Side-chain edits to a minibinder for Streptomyces RacP

The target is the RacP protein from Streptomyces: MLMQARPAGLHMPQLMRATECTRGQVRSGLAMLRDIIATKGWPPLVYTRADGYQFTADPDVLQSYEVAVIREKLTEIRRLITGTVTPHAALAPDDKWVRHIVAQLNSVESTLDLIA

The starting minibinder is: MPKEVKKAVKRMLKAVKLSKKDKEEIEKKVEKKYSKIIEELGIKDPENLSDDELERVLIAVGVLTGYYIAEMEKKKAKKKKKQ

Predicted starting complex, target first:
Amino acid sequence: MLMQARPAGLHMPQLMRATECTRGQVRSGLAMLRDIIATKGWPPLVYTRADGYQFTADPDVLQSYEVAVIREKLTEIRRLITGTVTPHAALAPDDKWVRHIVAQLNSVESTLDLIA
Amino acid sequence: MPKEVKKAVKRMLKAVKLSKKDKEEIEKKVEKKYSKIIEELGIKDPENLSDDELERVLIAVGVLTGYYIAEMEKKKAKKKKKQ
């Protein structure tokens, strides 16, 4: 049998109905659950549009999820820093803080190139 | 509530700084809602959960337990500020 089977997770509306919680209450519970997962070494909880929230130990699913989240966050960091650090560096090129943050921006760019 | 689900709730509560009394209160609240969770997830035999059903139950119970923990911690923080 070549049939593909995978566990279905729960989407936000299903979580709200089952727990009798509002969206905000469910989000609060998810945040706490994720903190506890990190502390206790449980299987990671991931979200996909197709399956919702589910636990997974599949290394390929985990890597894909992690790459996508990291790329998004690093892109946000790049935008924040370039808007202020680049003009700051033109004003104070020898400033110790500026040199440090420019090095961090170069590191972010290198990481984004690697995971692209 | 099946043993695996109770164990998961107890493990979550072990990870947080709440009194034994507060942890027992949260356990009771979660247990009271278990039948509703089972109903909403469409589970026919709650005493014989498939692997997929158990995962969905653990997700829902974990979220509910997490919410009760967060609310209990918030309540205690407000009480300390009043003192």
């Amino acid at each position: 049998m070549l049939m593909q089977a995978r566990p279905a997770g729960l989407h936000m509306p299903q979580l709200m109905r089952a727990t009798e919680c509002t969206r905000g209450q469910v989000r609060s519970g998810l945040a706490m659950l994720r903190d506890i997962i990190a502390t206790k070494g449980w299987p990671p909880l991931v979200y996909t549009r197709a399956d919702g929230y589910q636990f997974t130990a599949d290394p390929d699913v985990l890597q894909s999820y992690e790459v996508a989240v990291i790329r998004e966050k690093l892109t946000e960091i790049r935008r924040l820093i370039t808007g202020t650090v680049t003009p700051h560096a033109a004003l104070a090129p020898d400033d110790k803080w500026v040199r440090h943050i420019v090095a961090q921006l170069n590191s972010v760019e290198s990481t984004l190139d690697l995971i692209a | 509530m099946p043993k695996e689900v109770k164990k998961a709730v107890k493990r979550m509560l072990k990870a947080v700084k709440l009194s034994k009394k507060d942890k027992e209160e949260i356990e009771k609240k979660v247990e009271k809602k278990y039948s509703k969770i089972i109903e909403e997830l469409g589970i026919k035999d709650p005493e014989n959960l498939s692997d997929d059903e158990l995962e969905r139950v653990l997700i829902a119970v974990g979220v509910l337990t997490g919410y009760y923990i967060a609310e209990m911690e918030k309540k205690k923080a407000k009480k300390k500020k009043k003192q």

Every structure and binding effect described here is a computational prediction, not a measurement.

Step 1. Would the A70T variant be predicted to bind less well than the starting design, the first parent?

Result: No, about as well. Binder A70, in helix 3, only grazes target S28 and M32, and the slightly larger threonine does likewise. The parent stays.

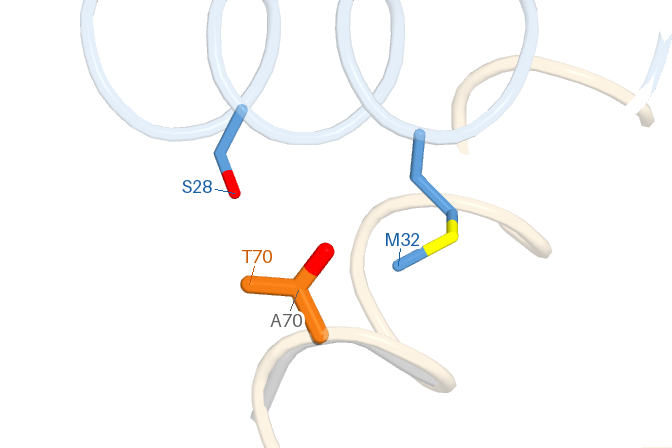
A70T beside target S28 and M32, with the old side chain gray, the new one orange and target residues blue. Only one of the repeated predictions is pictured each time, with dashes for its possible hydrogen bonds; a bond that most other predictions lack is treated as absent in the text.

Step 2. True or false: A70F strengthens predicted binding.

Result: False; it is essentially unchanged. The ring rests on target S28, and binder R56 gains a hydrogen bond to the backbone of target P7. Small, polar serine probably offers a ring little hydrophobic surface. The edit is dropped.

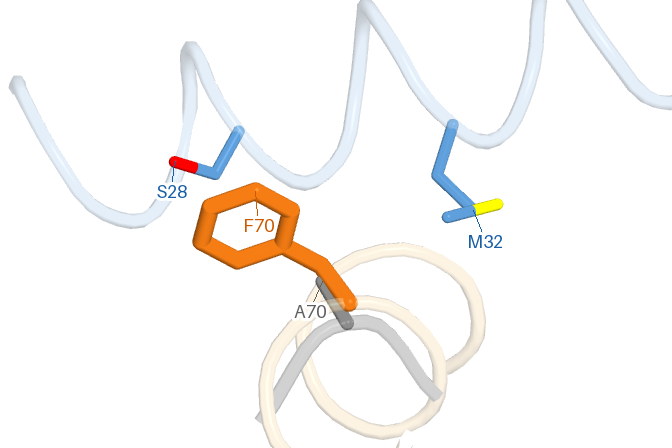
A70F with target S28 and M32.

Step 3. What is the expected outcome of V16M+L41Y relative to the parent?

Result: Likely impaired. In a binder loop, M16 packs against target M32 and I36, where valine only brushed I36. In helix 2, however, Y41 trades leucine's contact with target L10 for A18. Binder I59 gains target L45, while binder V63 loses target L15 and G29. The lost hydrophobic packing may outweigh the gains, but neither edit can be blamed individually. Both are dropped.

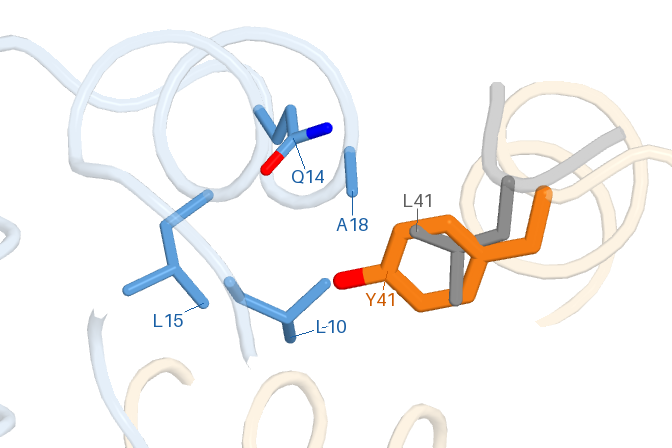
L41Y with target L10, Q14, L15 and A18.

Step 4. Is E53Q+I59L likely to strengthen predicted binding?

Result: Yes, likely. Both edits lie in binder helix 3. Position 53 loses its charge and has no stable target contact before or after. L59 keeps isoleucine's contacts with target L10 and F55 and adds Y53, although binder E55 loses its hydrogen bond to the target F55 backbone and binder V63 loses target L15. Leucine's different branching may suit this hydrophobic patch, but the credit cannot be divided. The double variant becomes the parent.

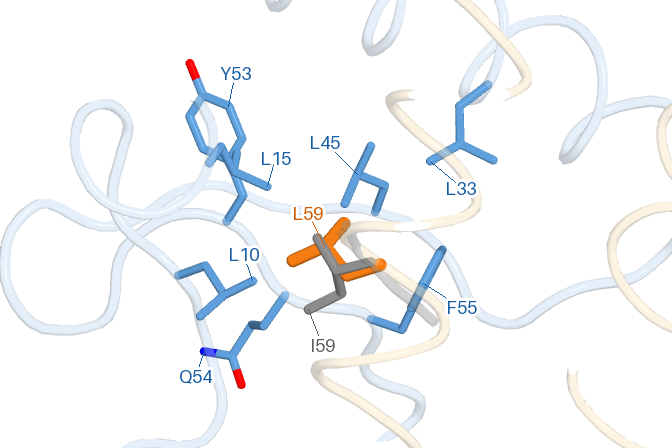
I59L among target residues including L10, Y53 and F55.

Step 5. Does K36E+A70Y favor or disfavor binding in the prediction?

Result: It does neither. In binder helix 2, K36 lay against target E20, so glutamate brings like charges together. Y70 rests on target S28, as phenylalanine did. Binder L41 gains target A18, while salt bridges from binder E40 to target R17 and binder D52 to target R6 disappear. These charged contacts may matter little, perhaps because water screens them. The parent stays.

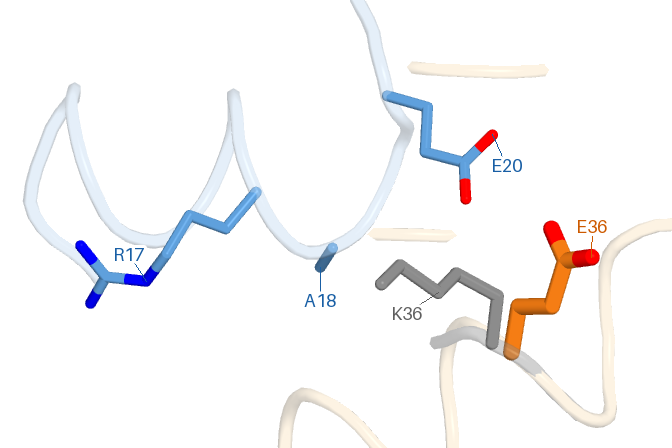
K36E with target R17, A18 and E20.

Step 6. Is Y67F predicted to bind better, worse or the same as the parent?

Result: The same. Removing the hydroxyl from this helix 3 residue costs a hydrogen bond to target Q25, but the ring still packs against target C21 and Q25, suggesting that the bond is dispensable. Elsewhere, binder A8 loses target W42. Tyrosine is retained.

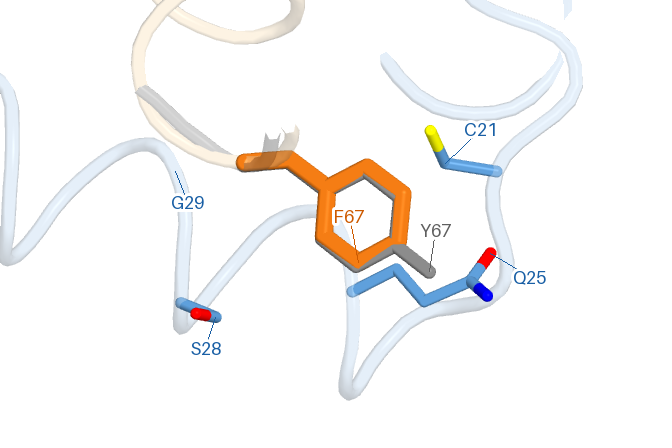
Y67F with target C21, Q25, S28 and G29.

Step 7. Would the A8R variant be expected to bind less well than the parent?

Result: No, it would bind better. In binder helix 1, both alanine and arginine contact target W42. Arginine's long chain and flat, charged tip can cover more of an indole ring, a plausible source of the gain, which comes despite binder D52 losing its salt bridge to target R6. A8R joins the parent.

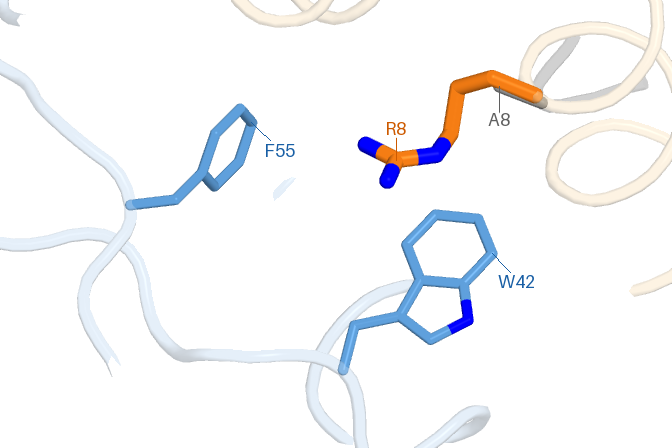
A8R with target W42 and F55.

Step 8. True or false: A60P strengthens modelled binding.

Result: False; it gets weaker. Binder A60 lightly touches target L10, L15, A18 and T19. Proline packs against L10 and L15, and binder I37 and L59 gain target A18 and L15 respectively. However, binder R11 loses target W42, and binder K33 and R56 lose hydrogen bonds to the backbones of target T19 and P7. Proline lacks a backbone NH and probably distorts helix 3. Alanine stays.

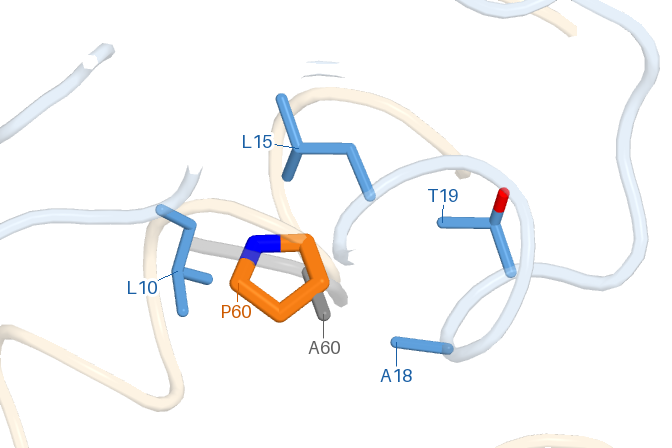
A60P with target L10, L15, A18 and T19.

Step 9. What binding outcome is expected for P2H+E40V?

Result: Likely comparable to the parent. Binder position 2, in a loop, makes no lasting target contact with either residue. In helix 2, V40 lies against target R17 and A18 as glutamate did. Binder I37 gains target A18, and binder K33 loses its hydrogen bond to target T19. Neither edit is kept.

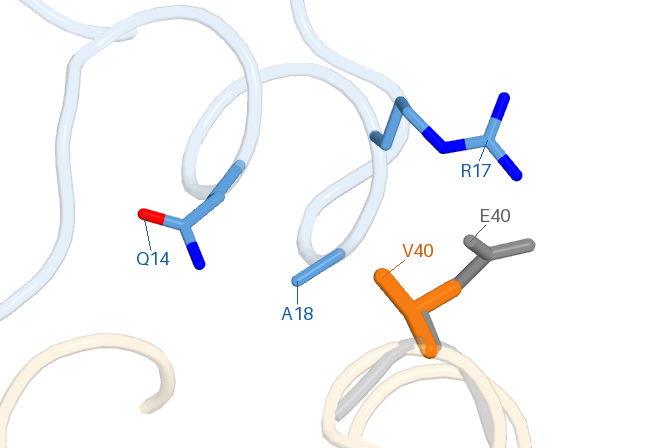
E40V with target Q14, R17 and A18.

Step 10. Is K29L+K82N likely to strengthen computed binding?

Result: No, it is probably neutral. Binder positions 29, in helix 2, and 82, in helix 3, have no persistent target contact before or after, which fits the outcome. The parent stays.

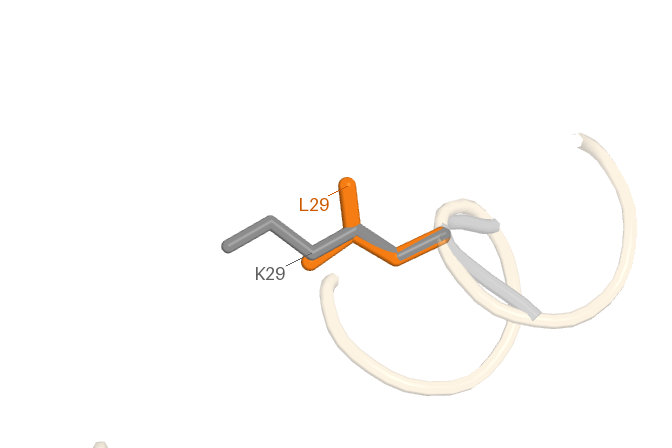
K29L, with no target residue near enough to draw.

Step 11. Does E40V alone favor or disfavor predicted binding?

Result: It does neither. The contacts shift as in step 9, with valine still against target R17 and A18. Despite the neighboring arginine, binder position 40 apparently needs no negative charge. The edit is dropped.

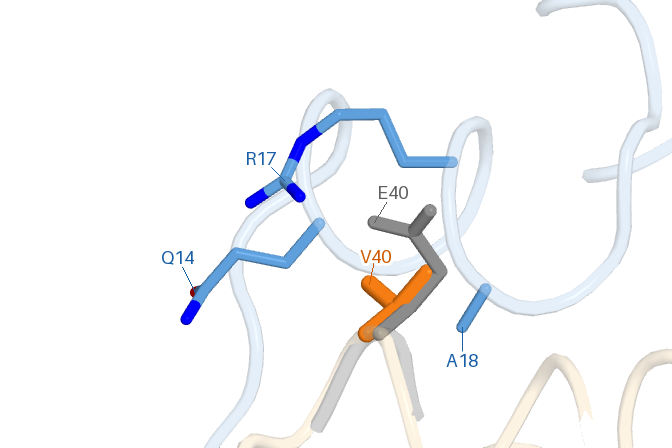
E40V with target Q14, R17 and A18.

Step 12. Is L59F expected to bind better, worse or the same as the parent?

Result: Worse, by a large margin. Binder F59 keeps leucine's contacts with target L10, Y53 and F55 and also reaches L15, L30, L33 and L45. The extra contacts probably reflect crowding, with a rigid ring too large for the pocket. Leucine stays.

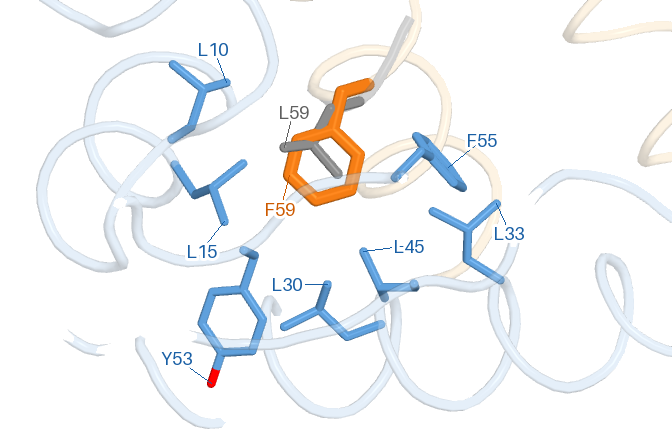
L59F among target L10, L15, L30, L33, L45, Y53 and F55.

Step 13. Would the K36T variant be predicted to bind less well than the parent?

Result: No, about as well. Threonine still lies against target E20, though binder K33 loses its hydrogen bond to target T19. As step 5 suggested, binder position 36 seems not to need a positive charge. The parent stays.

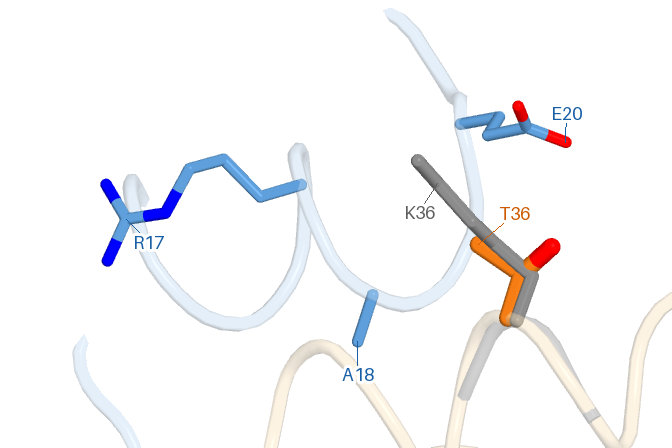
K36T with target R17, A18 and E20.

Step 14. True or false: L59S strengthens predicted binding.

Result: False; it gets weaker. Serine only skims the target pocket where leucine packed against L10, Y53 and F55, and binder V63 loses target G29. A small polar side chain probably leaves this hydrophobic space underfilled. The edit is dropped.

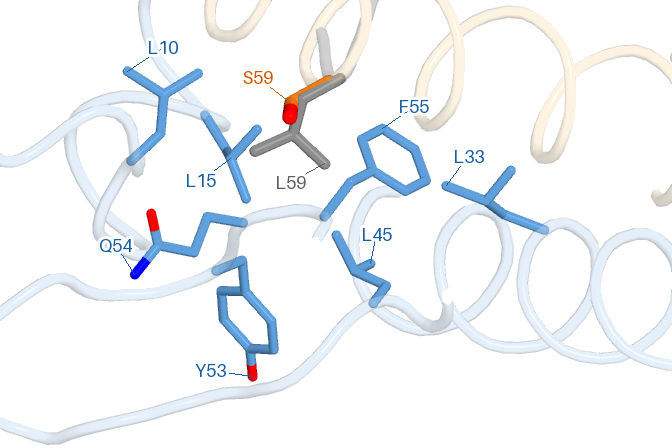
L59S among target residues including L10, Y53 and F55.

Step 15. What is the expected outcome of L58K relative to the parent?

Result: Likely comparable. Leucine and lysine at this helix 3 position both just brush target F55, although binder R56 loses its hydrogen bond to target P7. Unlike its neighbor, binder position 58 seems peripheral enough to accept a charge. The parent stays.

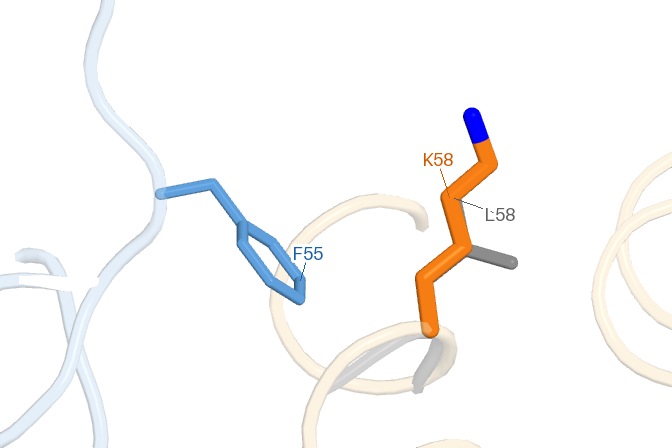
L58K beside target F55.

Step 16. Is L59I likely to strengthen modelled binding?

Result: No, it is probably neutral. Isoleucine keeps target L10 and F55 but loses Y53. Binder E55 regains target F55, including the backbone hydrogen bond, and binder V63 regains target L15. Either isomer seems to fit, so step 4's gain cannot simply be credited to leucine, and the contacts do not explain what E53Q might add. The parent stays.

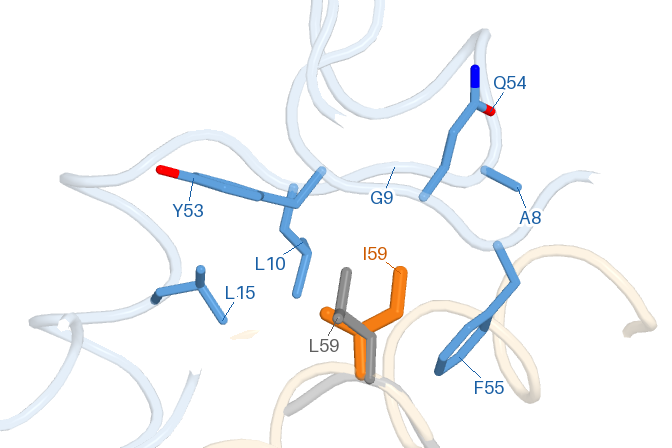
L59I among target residues including L10, Y53 and F55.

The best design carries A8R+E53Q+I59L and is predicted to bind far better than the start, with a confidently modelled interface: MPKEVKKRVKRMLKAVKLSKKDKEEIEKKVEKKYSKIIEELGIKDPENLSDDQLERVLLAVGVLTGYYIAEMEKKKAKKKKKQ

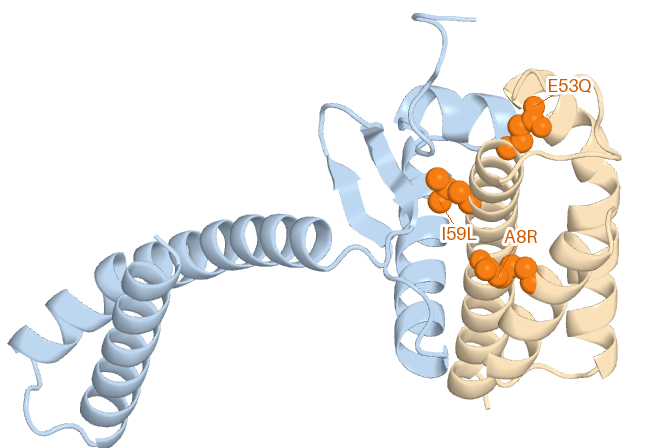
The final complex, with the target pale blue, the binder pale orange and side chains that differ from the start as orange spheres.

The predictions favor a largely hydrophobic interface, with a medium-sized aliphatic residue, leucine or isoleucine, at binder position 59 against target L10 and F55. They favor arginine over alanine at binder position 8, against target W42, and accept either tyrosine or phenylalanine at 67, against target Q25.

Other modelled contacts were not tested individually. Binder R11, M12, A15 and V16 cover the target patch formed by L33, I36 and W42. Binder L41 meets target L10, while binder V63, L64 and I69 meet target V26, G29, L30, T19 and M32. Polar links run from binder K33 to target T19 and E20, and from binder R56 to the target backbone at P7 and G9.

Binder positions 36, 40, 58 and 70 tolerate the substitutions tried without predicted gain. The predictions disfavor serine and especially phenylalanine at 59, proline at 60, and the pair V16M+L41Y. On this target, they favor a side chain that fits its space over one that merely touches more residues.